Interviewer: The target is the bacterial flagellar protein FlbD: MILVTRLNGTKFYINAELIRTIESTPDTVITLVDDMKLVVKEAPEIIVERVVEYRRKVRAPFSGIDSLD

The starting design is an 80-residue minibinder: SEEEEEEAALRRALRIIRSLIRRARKKRSRRAKRRSKSQVLFFFDGGYFLFRAEYDPAKHRVTITLEPMSREEAERILNQ

Co-folded model of the target and the binder:
Amino acid sequence: MILVTRLNGTKFYINAELIRTIESTPDTVITLVDDMKLVVKEAPEIIVERVVEYRRKVRAPFSGIDSLD
Amino acid sequence: SEEEEEEAALRRALRIIRSLIRRARKKRSRRAKRRSKSQVLFFFDGGYFLFRAEYDPAKHRVTITLEPMSREEAERILNQ
């Protein structure tokens, strides 16, 4: 899950695994795999950074050694 | 290390995104009128992840696609 902010300031979580595309014109629009579109305040680079951080947390044992051994 | 490779890929992807957004904001420049497509293959999450970034000058739109793929799919791409 990653945290995003609607244009009105309301925050909510989205499942990073369900993101299909991120567009900027200049509003940031996230399109999910079911074609739902979400307009968010975060810049696209912030969204990408949060997706990568989410995936790294889920893969905390990416090397396996750092967290379990 | 794989963590360093993931971080390098992230920095590369962020640099591409920032560059395309700057281009989209410069509506009157010659670069703002040219289409651009970039791809970066990430390895994180125990698998592979294809980052794609496109700039569409007609719509002044930057589109980013993040596509997770299996190890087998990634190996096919890497072996091309």

Where do they meet?

Designer: The binder's third strand pairs with FlbD's strand at I22 and S24. Its first helix and other strands cover a target helix, from P44 through the hydrophobic V48, V51 and V52 to R55 and R56, and reach the loop beyond. All structures and binding outcomes here are computed, not measured.

Interviewer: What does E72R do?

Designer: E72, in the binder's second helix, has no lasting target contact. Predicted binding is essentially unchanged, so the parent stays. Arginine makes no lasting contact either, though binder E6 gains a salt bridge to target R59.

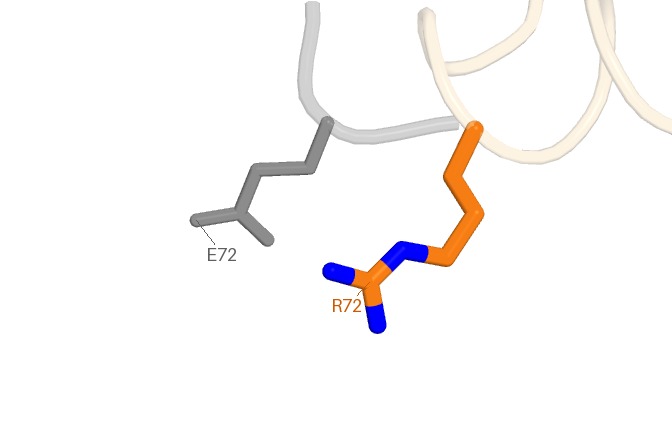
E72R, with the old side chain gray and the new orange; target residues, otherwise blue, are too distant to appear. The close-ups each come from a single predicted structure, whose polar contacts are dashed; only those that persist from model to model count as bonds in the text.

Interviewer: And F42V/L66F?

Designer: In the binder's sheet, F42 grazes target V52 and L66 rests against target V51. The variant is far less likely to bind, by the model, and cannot be placed reliably. Shrinking one side chain while enlarging another may spoil the fit.

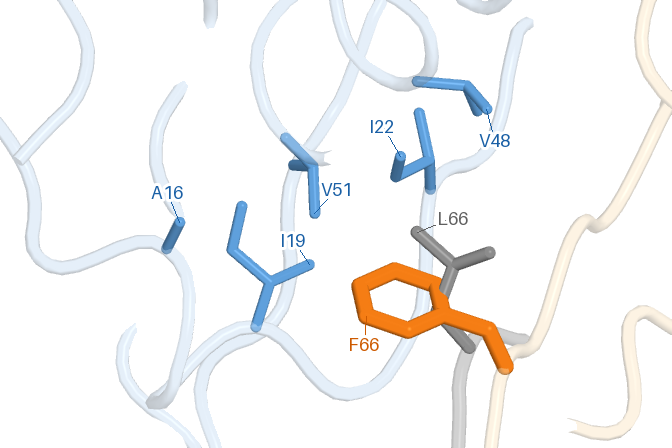
L66F beside target I22, V48 and V51.

Interviewer: What about I17K/L66G?

Designer: I17, on the binder's first helix, covers target P44, E45 and V48, while L66 meets target V51. The modelled interaction gets much weaker, with no dependable arrangement. Lysine brings charge to a largely nonpolar patch and glycine removes a strand's side chain, so either could be responsible.

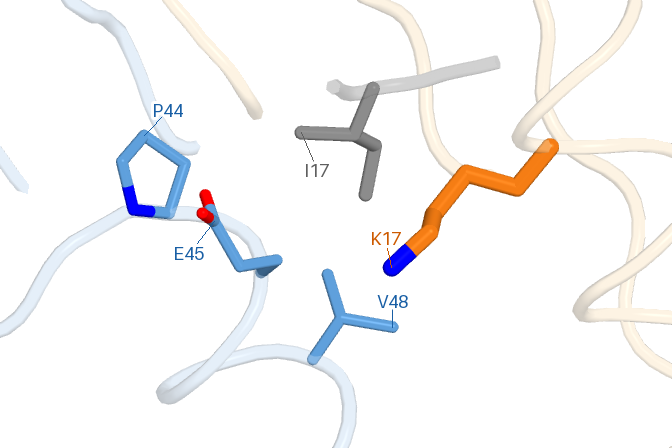
I17K with target P44, E45 and V48.

Interviewer: How does E3V/L14W fare?

Designer: On that same helix, E3 brushes target F62 and L14 lies against target E45. This is a far poorer predicted binder, with no trustworthy contacts to inspect. Tryptophan may be too bulky, but its effect isn't isolated.

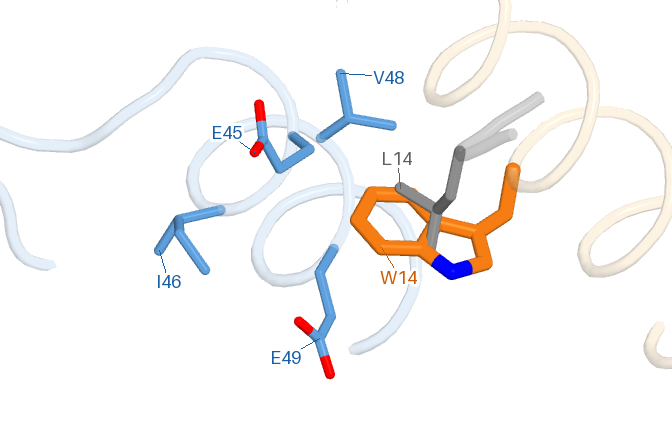
L14W near target E45, V48 and E49.

Interviewer: And K59T/I64L?

Designer: The binder's loop residue K59 has no regular partner. Its I64 forms a backbone hydrogen bond with target I22 and nestles against target I22 and V48. The variant is predicted to bind far more weakly, and its placement is uncertain. I suspect the paired strand prefers beta-branched isoleucine, although K59T could contribute.

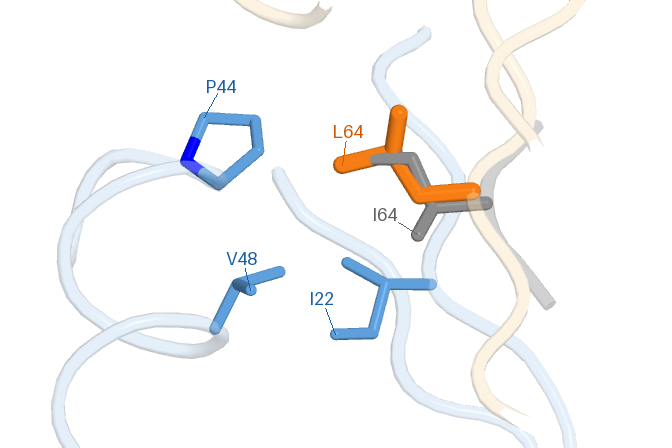
I64L among target I22, P44 and V48.

Interviewer: What happens with D45N/H60A?

Designer: D45, in a binder loop, leans on target R59, and H60, on the third strand, skims target S24 and T25. The modelled interaction gets stronger, and this becomes the parent. N45 hydrogen-bonds to the backbone of target R56, while alanine still only skims its neighbors. Binder E6 gains a salt bridge to target R56 and L14 reaches target E49, though L66 loosens from target V51. Asparagine can donate a side-chain hydrogen bond where aspartate cannot, which may help, but the mutations come together.

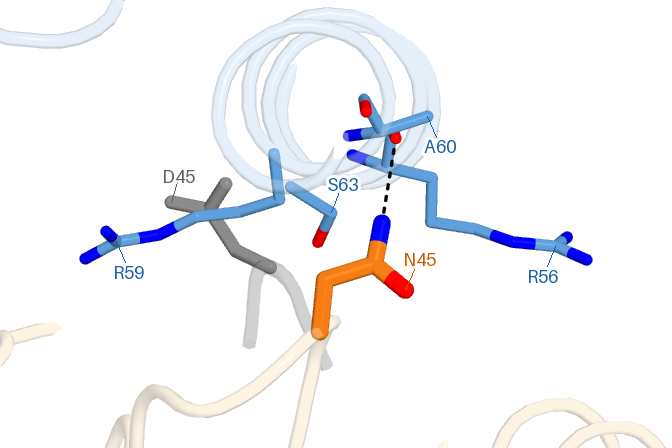
D45N with target R56, R59 and A60.

Interviewer: What about A60N/T65I?

Designer: Binder A60 lightly meets target S24 and T25, and T65 sits against target T21. The variant is a poorer predicted binder. N60 remains peripheral, while I65 only grazes target R20 and T21. Loosening that cross-strand contact may outweigh new packing elsewhere against target V48.

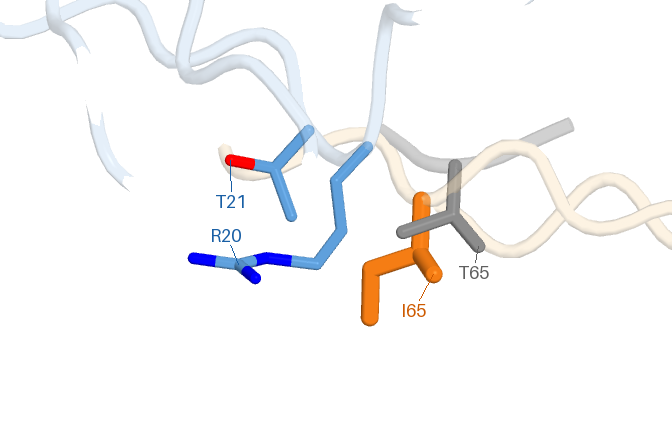
T65I opposite target R20 and T21.

Interviewer: And L14R alone?

Designer: The parent's L14 touches target E45 and E49. By the model, binding is about as likely as before, so leucine stays. Arginine keeps the E45 contact and forms a salt bridge with E49, perhaps only repaying the cost of shedding water and fixing a flexible side chain.

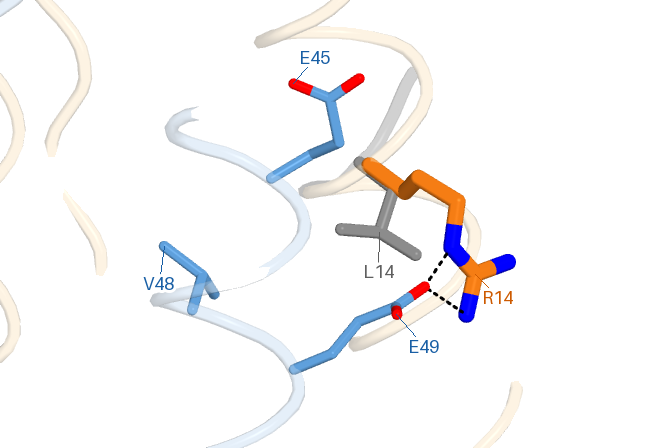
L14R beside target E45, V48 and E49.

Interviewer: How about A60H/L66F?

Designer: Both binder residues make glancing contacts, A60 with target S24 and T25, L66 with target V51 and V52. Predicted binding holds level, and the parent stays. Histidine remains marginal, while phenylalanine settles onto both valines without evident benefit. This hints that D45N drives the earlier gain and F42V the earlier loss, though neither is isolated.

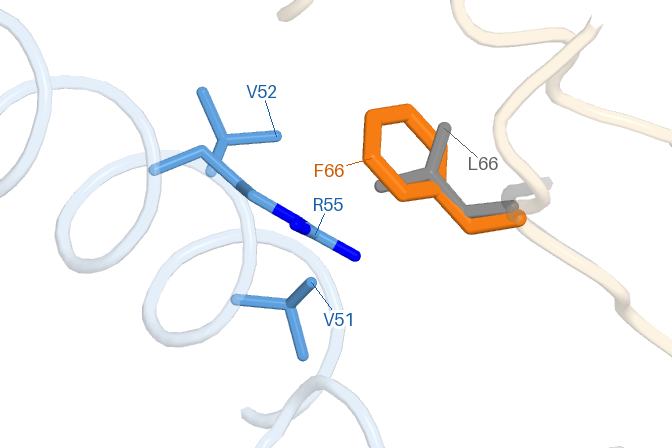
L66F with target V51, V52 and R55.

Interviewer: What does L10A/V62L do?

Designer: L10, on the binder's first helix, covers target V52, and V62 shares a backbone hydrogen bond with target S24. The modelled interaction gets far weaker. That bond survives, but alanine hardly reaches V52, and binder E6 loses its salt bridge to target R56. Uncovering the valine is a plausible cause, though leucine may also suit the strand less well.

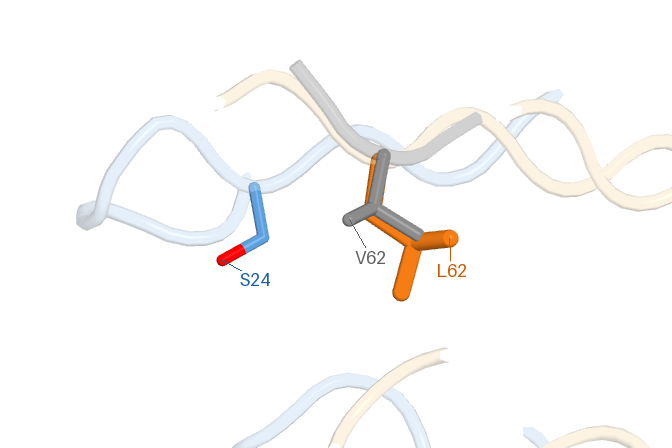
V62L opposite target S24.

Interviewer: And F44I/N45E?

Designer: F44, on the binder's first strand, lies across target V52, R55 and R56, and N45 bonds to that R56's backbone. The variant is predicted to bind more weakly. Isoleucine only brushes target R55 and R59, while glutamate forms a salt bridge with R59. The charge pair apparently cannot replace the lost packing and hydrogen bond.

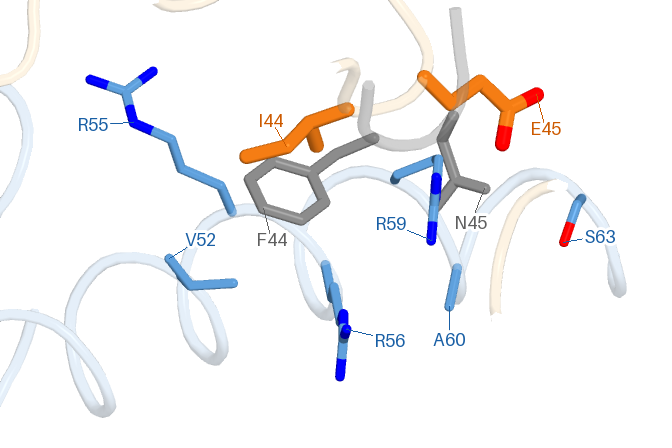
F44I/N45E near target V52, R55, R56 and R59.

Interviewer: What about L14R/A24F?

Designer: Binder L14 meets target E45 and E49, while A24, farther along the helix, has no stable contact. This is a much poorer predicted binder. Arginine again pairs with target E49 but leaves E45, and phenylalanine reaches target P26. Since L14R alone is neutral, A24F or the combination seems responsible, perhaps by shifting the helix.

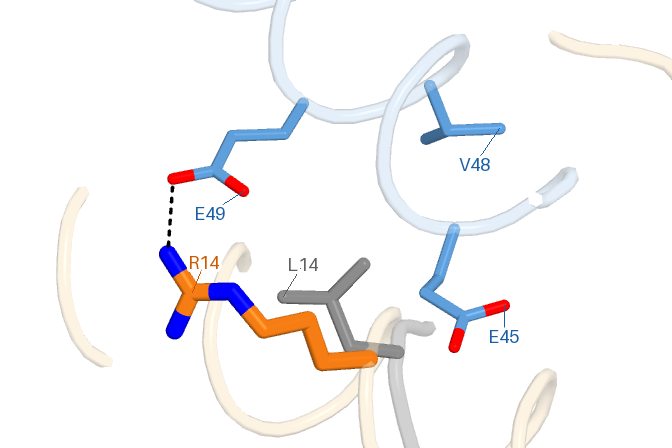
L14R with target E45, V48 and E49.

Interviewer: And L14F/F44W?

Designer: L14 has those same glutamate neighbors, and F44 spans target V52, R55 and R56. The model makes binding far less likely. F14 contacts target V48 and E49, W44 keeps target V52 and R55 but loses R56, and binder T65 leaves target T21. The larger side chains may keep the surfaces from seating together.

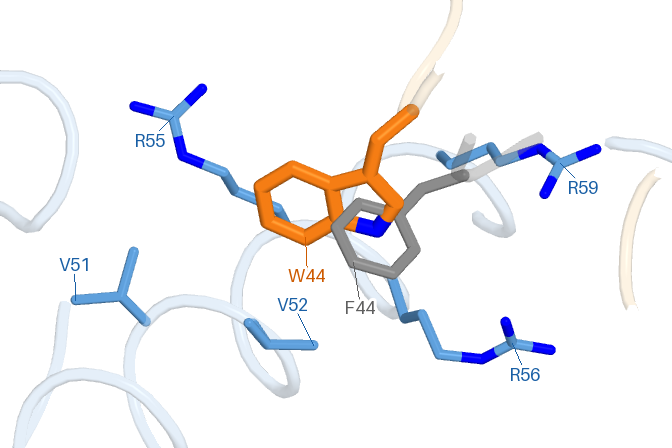
F44W among target V52, R55 and R56.

Interviewer: How does T65Q fare?

Designer: Binder T65 rests on target T21. The variant is a comparable predicted binder and isn't carried forward. Glutamine preserves the contact, suggesting that either polar side chain can serve here.

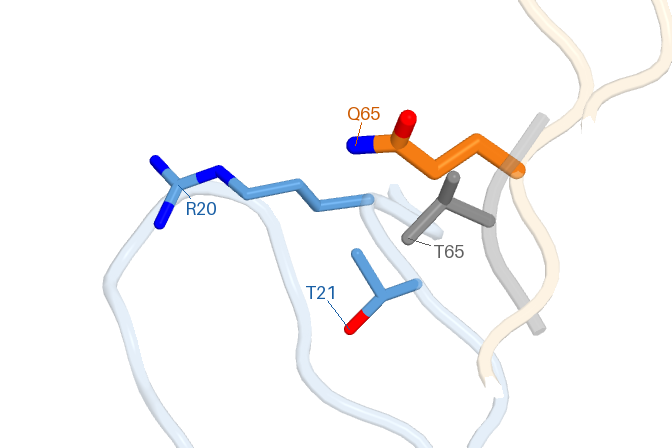
T65Q beside target R20 and T21.

Interviewer: And F44L?

Designer: Binder F44 again starts against target V52, R55 and R56. The variant is predicted to bind far more tightly and becomes the parent. Leucine keeps all three contacts. Neighboring N45 adds hydrogen bonds to the backbones of target K57 and A60 and touches target V58, although binder L14 loses target E49. Leucine probably fills the site while letting the target's loop approach, a fit that the differently branched isoleucine may not offer.

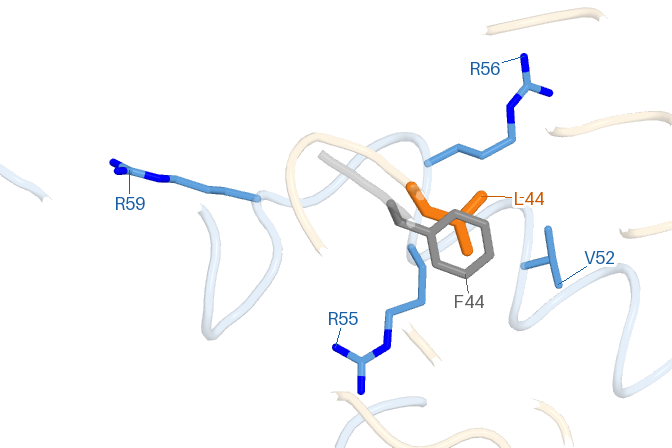
F44L with target V52, R55, R56 and R59.

Interviewer: What about I21R/F49L?

Designer: I21, on the binder's first helix, touches target P44, and F49, on its second strand, meets target R55, A60 and P61. The modelled interaction is about the same, so the parent stays. Arginine keeps P44 and adds a salt bridge to target E45, while leucine retains only R55. Binder N45 also loses its bond to target K57. Gains along the target's helix may cancel losses at its loop.

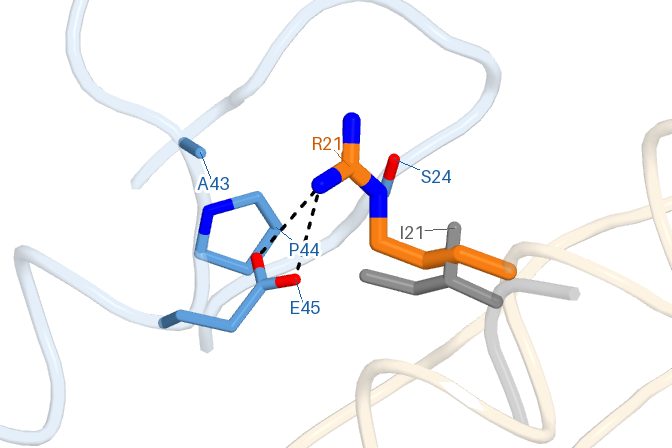
I21R near target P44 and E45.

Interviewer: Which design is best overall?

Designer: The one carrying F44L/D45N/H60A, a far better predicted binder than the start, with a confidently modelled interface: SEEEEEEAALRRALRIIRSLIRRARKKRSRRAKRRSKSQVLFFLNGGYFLFRAEYDPAKARVTITLEPMSREEAERILNQ

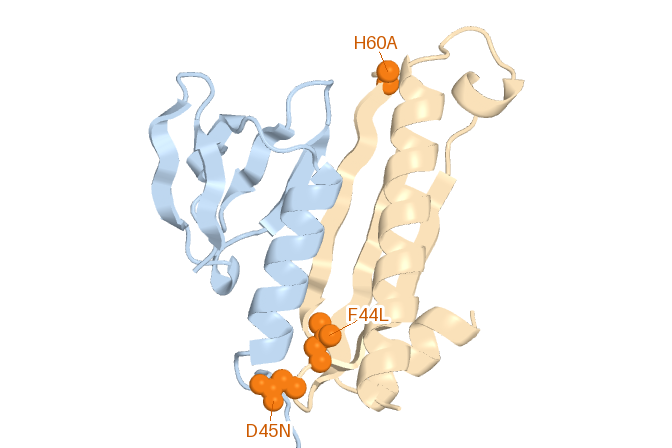
The final complex, with the target pale blue, the binder pale orange and the changed side chains as orange spheres.

Interviewer: What does FlbD want from a binder?

Designer: The predictions favor a strand paired with target I22 and S24 through binder I64 and V62, with threonine or glutamine at 65. They favor aliphatic side chains at binder 10 and 17 over target V52 and V48, keeping binder F42, and glutamates at 3, 6 and 7 facing target R56. The clearest preference is leucine at binder 44, beside an asparagine that hydrogen-bonds to the target's backbone.

They disfavor variants with aromatics at binder 14 or 24, tryptophan or isoleucine at 44, alanine at 10, lysine at 17 or leucine at 64, though all that evidence comes from paired mutations. Adding salt bridges to target E45, E49 or R59 brings no net predicted gain in these variants.